# Editing a nanobody against a DUF2750 domain-containing protein

The target is a DUF2750 domain-containing protein from Gammaproteobacteria.

Target sequence: MTDSSVDPQANHDCFVREVRASGLVWGLQSDHGWAVCESVEYEETDVYVFWSTAEQAAIHCTDDWAGYTPASLKLDLFIDTWLAGMSEDGVLVGTNWDAELEGLEVEPSDLAEELLIDEYEEEDDDGPQDDDRDRP

Starting nanobody, numbered sequentially along the chain: QVQLQESGGGLVQAGGSLRLSCAASGSFIVIELAGWYRQAPGKQRELLASIDYDGDTNYADSVKDRFTISRDNAKNTVYLQINSLKPEDTAVYYCNSDIERAPGPLEDYWGQGTQVTVSS

Structure prediction before any mutation:
Amino acid sequence: MTDSSVDPQANHDCFVREVRASGLVWGLQSDHGWAVCESVEYEETDVYVFWSTAEQAAIHCTDDWAGYTPASLKLDLFIDTWLAGMSEDGVLVGTNWDAELEGLEVEPSDLAEELLIDEYEEEDDDGPQDDDRDRP
Amino acid sequence: QVQLQESGGGLVQAGGSLRLSCAASGSFIVIELAGWYRQAPGKQRELLASIDYDGDTNYADSVKDRFTISRDNAKNTVYLQINSLKPEDTAVYYCNSDIERAPGPLEDYWGQGTQVTVSS
């Protein structure tokens, strides 16, 4: 059973929110690399799928991915190394895909921007919520 | 491709110190687990120290009071500080690291080794 009423955009928004809160990104890893599948939107394009919790990732350790194990990446490493490398390689990111492996395929650079918006300006240390989230 | 390059070896007097470095080359790489080994002539290669990505370390009992492993993730470099050197520390020192090129697989790499010679 998958709650197919779950909105892919809502799952993506949840990914961004929860990853920023925990500082961790979860994927599935084996000695052959990270879990990957082919894009449904683009020919000859790989999608690497990540989740905001270990539990969400773990439900996918079945079938073709039965030999994989949930593995975490620290958020700064994910942004600085994984997303940068994936952007260079022309691959896409799947964020919090559901139990049927359905969800958004996002550009790594766009995802990096989303994750960085609040990372340097979380709460803004002077206390008040302000509008300077996009200042350099 | 990813390569490991050791440096910092050489000839040193007993009681002296050296700092060995192991630099990993390549773009978008992460060193997950790294270790320093040594092999003296006629002996088996032995693990001296290891350090994981989070900085957690382990040491062989034979060296834990004299050797310190550390890492600089920004430079993709792992260090071994070797103090109070004795002639029996004379060996070729090797680094070994499990490295992944994101999003590629985690692979095991060895350096070519650096000679440490301790004179009495």

Every structure and binding effect here is a computed prediction, and none is measured.

## 1. V30F and G104P

In the starting design, which is the first lead, binder V30 in CDR1 rests against target L77 and W82. Binder G104 in CDR3 only grazes target G33 and W34.

The V30F/G104P variant is predicted to bind worse, so both edits are dropped. It has no reliable placement on the target, so its contacts cannot explain the loss. Proline may restrict a backbone that needs glycine's freedom, but neither edit is isolated.

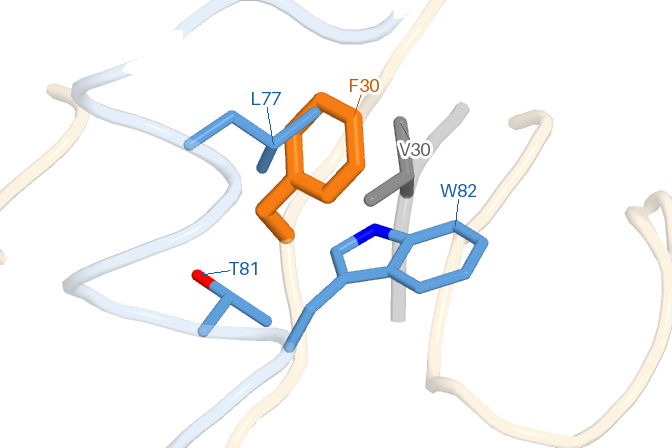
V30F beside target L77, T81 and W82, with the old side chain in gray, the new one in orange and target residues in blue. The close-ups each come from a single predicted structure, whose polar contacts are dashed; some don't hold up in repeat predictions, and the text doesn't count them.

## 2. I29Y and P105R

Binder I29 in CDR1 brushes target T81, while binder P105 in CDR3 lies against target H32.

Introducing I29Y and P105R is expected to lower binding, and the current lead stays. No dependable bound arrangement emerges. Losing proline could loosen CDR3, although the larger ring at position 29 may also contribute.

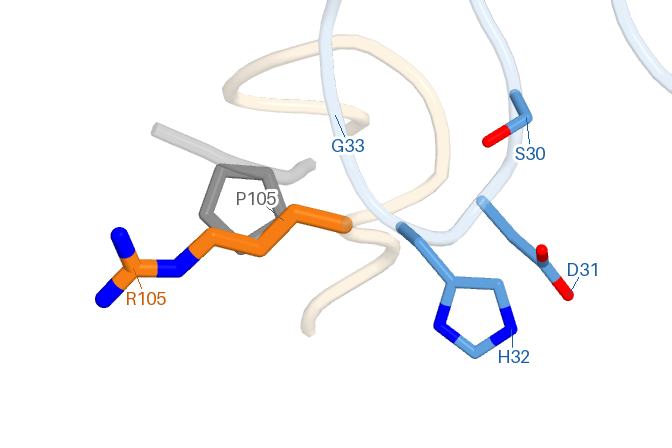
P105R near target S30, D31, H32 and G33, with the variant overlaid on the current lead's pose.

## 3. P105W

This candidate changes only binder P105, replacing the small ring beside target H32 with a large aromatic one.

In the P105W variant, predicted recognition of the target is poorer than in the current lead, and the edit is discarded. Its binding geometry is uncertain. Tryptophan can stack with histidine, but proline's compactness or backbone constraint probably matters more here.

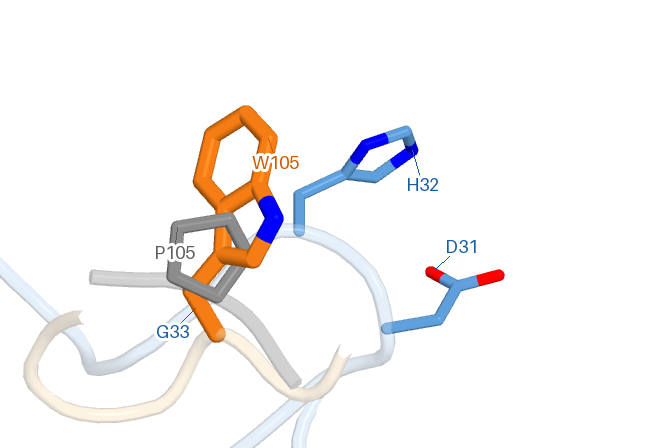
P105W near target D31, H32 and G33, overlaid on the current lead's pose.

## 4. I29Q and P105S

Polar side chains replace binder I29, at the edge of target T81, and binder P105, against target H32.

Checked in silico, the pair looks like a downgrade and is not kept. The nanobody cannot be placed with confidence. Serine is small, so any cost at position 105 would more likely come from losing proline than from crowding.

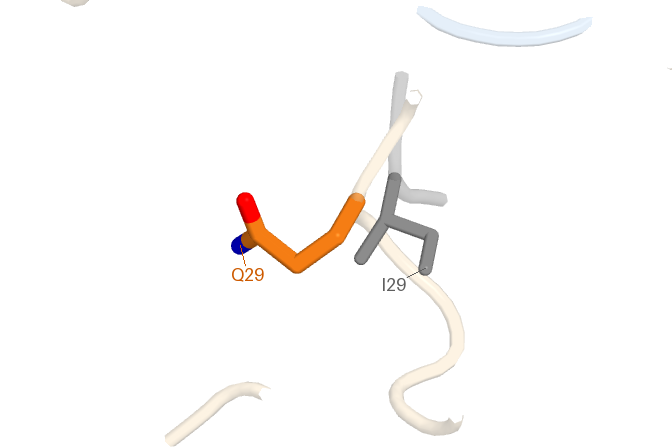
I29Q overlaid on the current lead's pose, with no target residue close enough to draw.

## 5. V30L and P103Y

Binder V30 contacts target L77 and W82. Binder P103 in CDR3 nestles among target Y48, W82 and M86.

With V30L and P103Y, modelled binding is reduced, and the current lead stands. The new contacts are unresolved. Tyrosine may be too large for the aromatic and sulfur-containing cluster around proline, though V30L could share the cost.

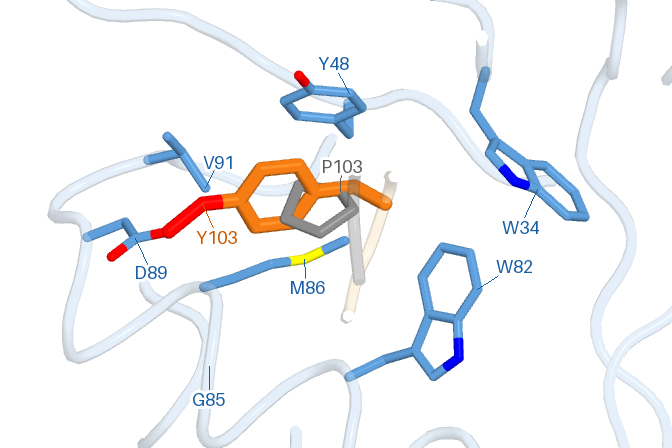
P103Y among target W34, Y48, W82, G85, M86, D89 and V91.

## 6. E100V

Binder E100 in CDR3 hydrogen-bonds to target W34 and leans on target W82. Valine is shorter, branched and nonpolar.

Applied to this binder, E100V is predicted to be detrimental and is left behind. No trustworthy complex results. Valine's side chain cannot hydrogen-bond, which suggests that this site needs polarity, reach or both.

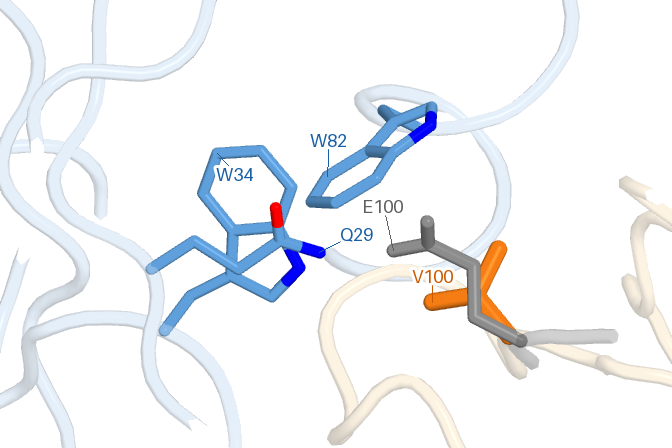
E100V beside target Q29, W34 and W82.

## 7. F28L

Binder F28 in CDR1 lies across A84, G85 and E88 on a target helix. Leucine keeps the hydrophobic character without the ring.

For the F28L variant, the computed interface is weaker, so F28 stays. Where the variant sits is unclear. Glycine leaves a shallow patch on a helix, and a flat ring plausibly covers target G85 better than a branched chain does.

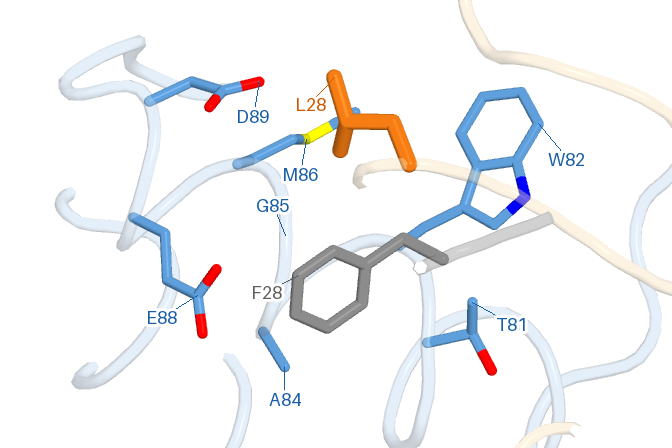
F28L beside target T81, W82, A84, G85, M86, E88 and D89.

## 8. E100Q

Binder E100, with its hydrogen bond to target W34 and contact with target W82, becomes a neutral amide of nearly the same shape.

Introducing E100Q is predicted to raise binding greatly, and this candidate becomes the current lead. Q100 hydrogen-bonds to target Q29 and W34 and rests against both W34 and W82, while binder Y53 eases away from target L77. Unlike a carboxylate, an amide can donate hydrogen bonds as well as accept them. It probably also costs less to bury beside two tryptophans on an acidic target.

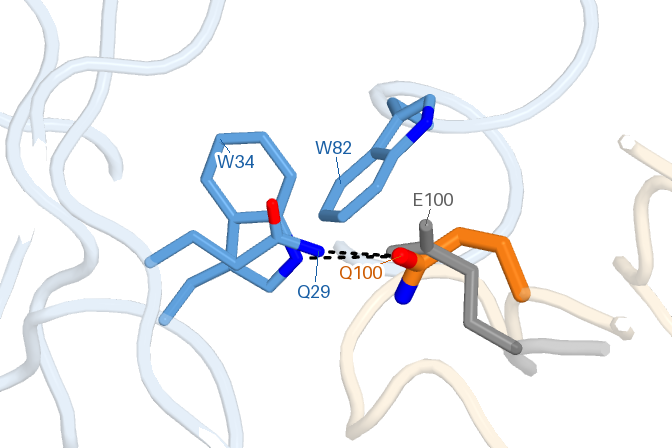
E100Q beside target Q29, W34 and W82.

## 9. P105L

In the current lead, binder P105 only skims the target loop at D31, H32 and G33. Leucine offers a larger hydrophobic side chain.

In the P105L variant, modelled recognition is far poorer, and proline is retained. No clear binding mode appears. Since leucine and tryptophan each lose out as single edits, proline's likely job is to shape CDR3.

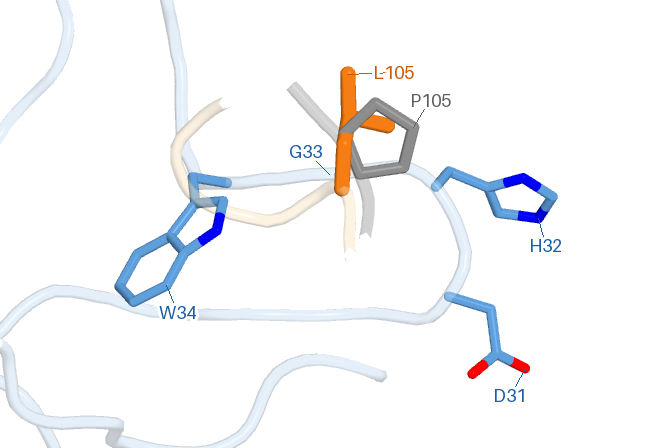
P105L near target D31, H32, G33 and W34, overlaid on the current lead's pose.

## 10. Q100W

Tryptophan replaces binder Q100, which hydrogen-bonds to target Q29 and W34 and sits against W34 and W82.

Checked in silico, Q100W looks like a large downgrade and is dropped. W100 lies against target Q29 and W34, and binder Y53 regains its contact with target L77, but the hydrogen bonds and W82 packing at position 100 are gone. Aromatic bulk apparently cannot replace the amide's fit.

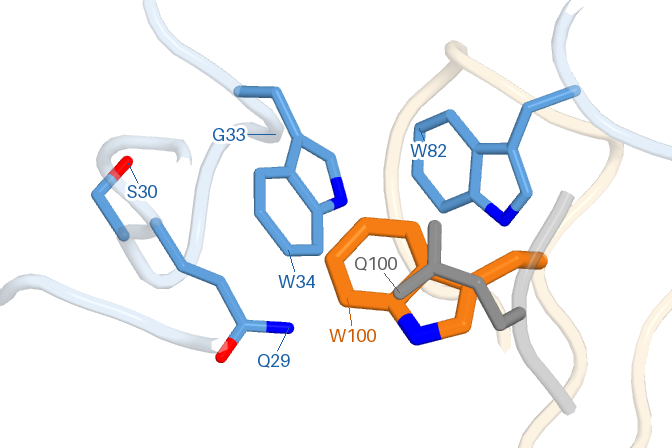
Q100W among target Q29, S30, G33, W34 and W82.

## 11. F28L and G104D

Binder F28 covers target A84, G85 and E88, and binder G104 lightly meets target G33 and W34.

Following F28L and G104D, predicted binding is sharply reduced, and neither is kept. The complex is too uncertain to interpret. F28L is already unfavorable alone in candidate 7, and aspartate may add repulsion from the acidic target.

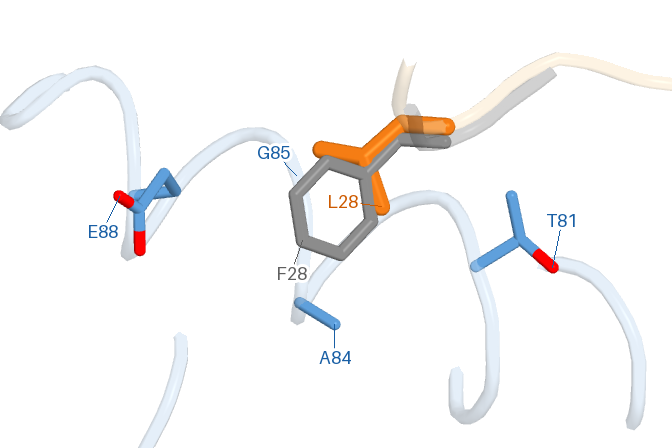
F28L near target T81, A84, G85 and E88, overlaid on the current lead's pose.

## 12. E32Y and Q100R

Binder E32 in CDR1 has no consistent contact with the target, whereas binder Q100 engages target Q29, W34 and W82.

Applied together, E32Y and Q100R are predicted to be strongly detrimental, so the current lead holds. No credible docking emerges, even though the charge shift might seem to suit an acidic target. Arginine may be too long or too costly to bury, but its effect cannot be separated from that of E32Y.

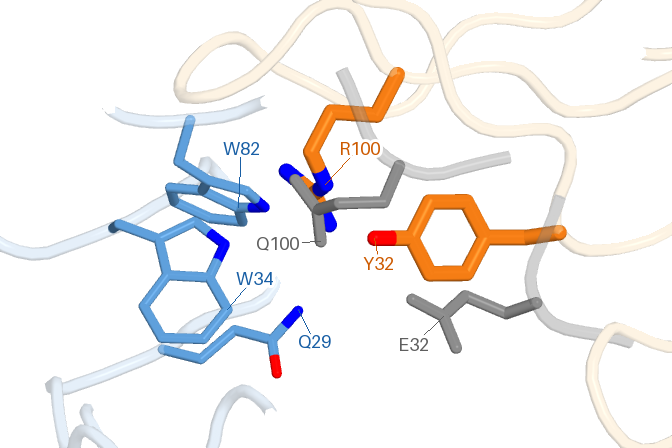
Q100R and E32Y, with target Q29, W34 and W82.

## 13. A102N

Binder A102 in CDR3 tucks against target T81 and W82. Asparagine is larger and more polar.

The A102N variant is predicted to bind far worse and is set aside. Its position on the target is undetermined. A likely reason is that this spot fits a methyl group but lacks room or hydrogen-bond partners for an amide.

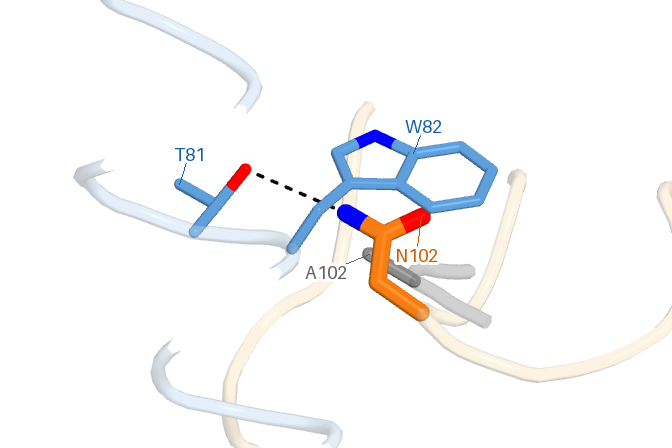
A102N beside target T81 and W82.

## 14. Y53L and D54Q

In CDR2, binder Y53 just reaches target L77, and binder D54 forms a salt bridge with target K74.

Introducing Y53L and D54Q is expected to lower binding greatly, and both original residues stay. The variant gives no reliable contacts. Neutral glutamine cannot preserve the salt bridge, a plausible cost, although losing the tyrosine ring may matter too.

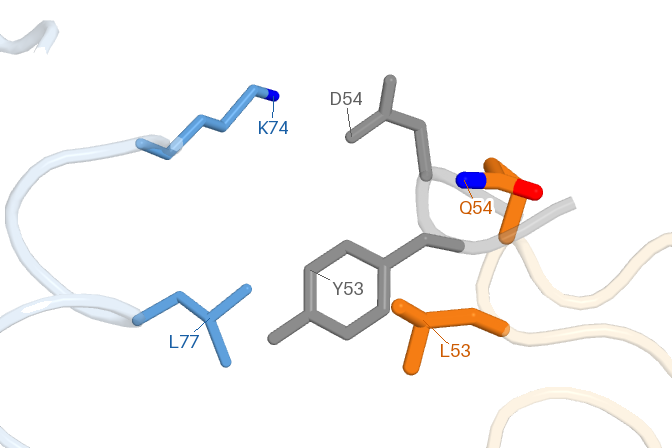
D54Q and Y53L beside target K74 and L77.

## 15. I29H and P103Y

Binder I29 makes glancing contact with target T81, while binder P103 fits against target Y48, W82 and M86.

In the I29H/P103Y variant, computed recognition is far poorer, leaving the current lead in place. The bound orientation is uncertain. P103Y now appears in two losing pairs, which points toward crowding at position 103 without proving it.

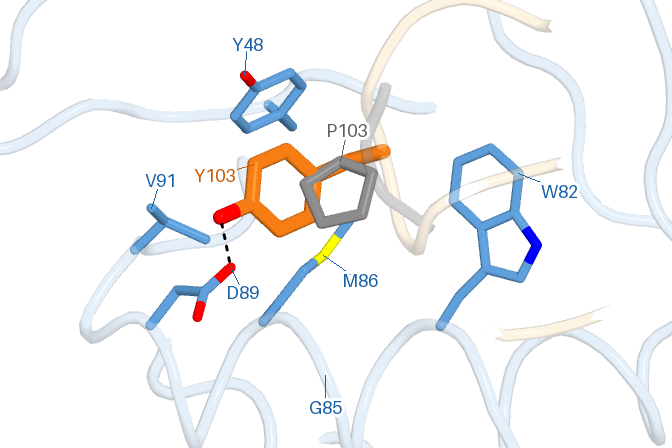
P103Y among target Y48, W82, G85, M86, D89 and V91.

## 16. F28Y and V30Y

Two CDR1 residues become tyrosine: F28, over target A84, G85 and E88, and V30, which in the current lead contacts target L77 and T81.

Following F28Y and V30Y, predicted binding is enhanced, and this candidate becomes the current lead. Y28 keeps the same helix contacts. Y30 spans target L77, T81 and W82 and hydrogen-bonds to W82. Elsewhere, binder Y53 settles against target L77 and binder P103 against target G85, while binder Q100 loses its hydrogen bond to target Q29 and its packing against W34.

Tyrosine's broad ring and polar tip plausibly suit the surface around position 30, but the gain belongs to the pair because neither edit is tried alone.

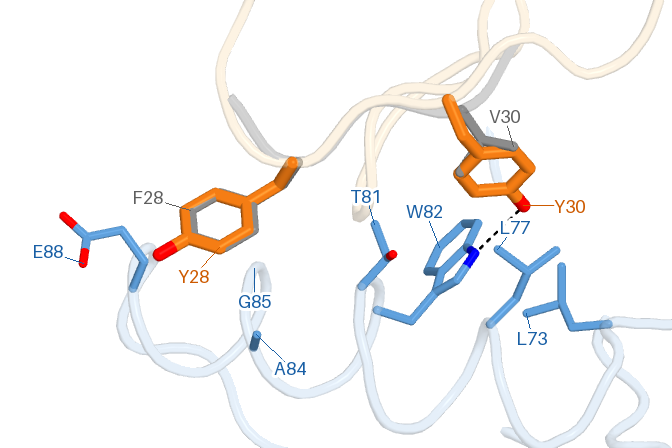
F28Y and V30Y beside target L73, L77, T81, W82, A84, G85 and E88.

## 17. Y28V and P103M

Binder Y28 covers target A84, G85 and E88. Binder P103 is now surrounded by target Y48, W82, G85, M86 and D89.

Applied to the current lead, Y28V and P103M are predicted to be strongly detrimental, and neither is carried forward. No convincing complex is found. Valine probably covers less of the helix, and methionine gives up proline's compact rigidity, so either could be responsible.

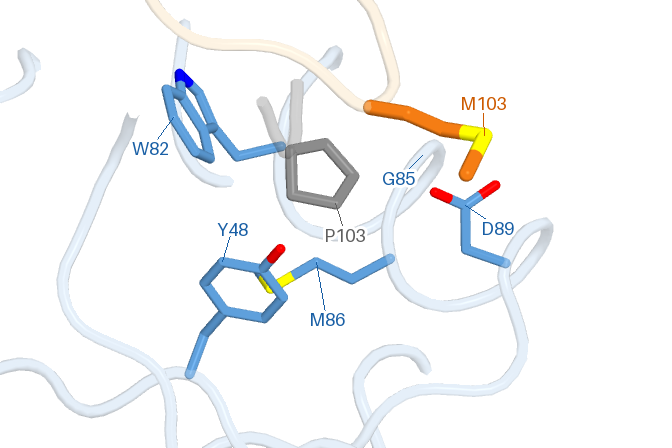
P103M near target Y48, W82, G85, M86 and D89, overlaid on the current lead's pose.

## Final design

The best design is candidate 16, which carries F28Y, V30Y and E100Q. It is predicted to bind far better than the starting nanobody, and its interface is modelled with confidence.

Final sequence: QVQLQESGGGLVQAGGSLRLSCAASGSYIYIELAGWYRQAPGKQRELLASIDYDGDTNYADSVKDRFTISRDNAKNTVYLQINSLKPEDTAVYYCNSDIQRAPGPLEDYWGQGTQVTVSS

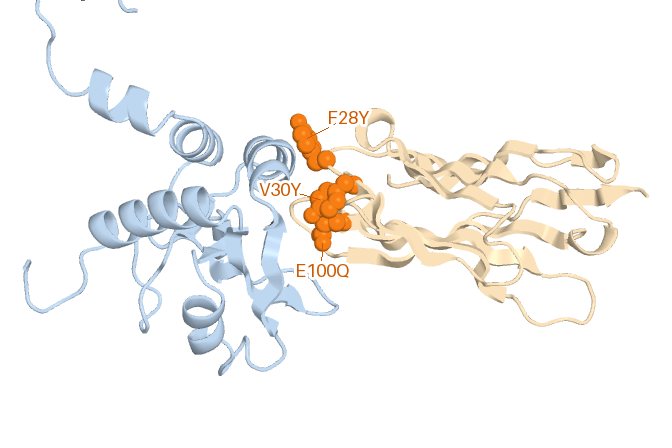
The final complex, with the target in pale blue, the binder in pale orange and side chains that differ from the start as orange spheres.

## What this target wants from a binder

The predictions favor an interface centered on target W82, which binder Y30, Q100, A102 and P103 all contact. The clearest single gain comes from a neutral, medium-length amide at position 100, where glutamate, valine and tryptophan all fare worse. Nearby, the predictions favor small alanine at 102 and, on the evidence of paired edits only, compact proline at 103.

In CDR1, they favor an aromatic ring at 28 over target G85, together with tyrosine at 30. Binder Y53 adds packing against target L77, and salt bridges join binder D54 to target K74 and binder R101 to target D89, though none of these binder residues is edited alone.

The predictions argue against leucine at 28, asparagine at 102 and replacing P105. Light contact does not make a position free to edit: every candidate that changes binder I29, G104 or P105 is predicted to bind worse, although only P105 is changed in isolation.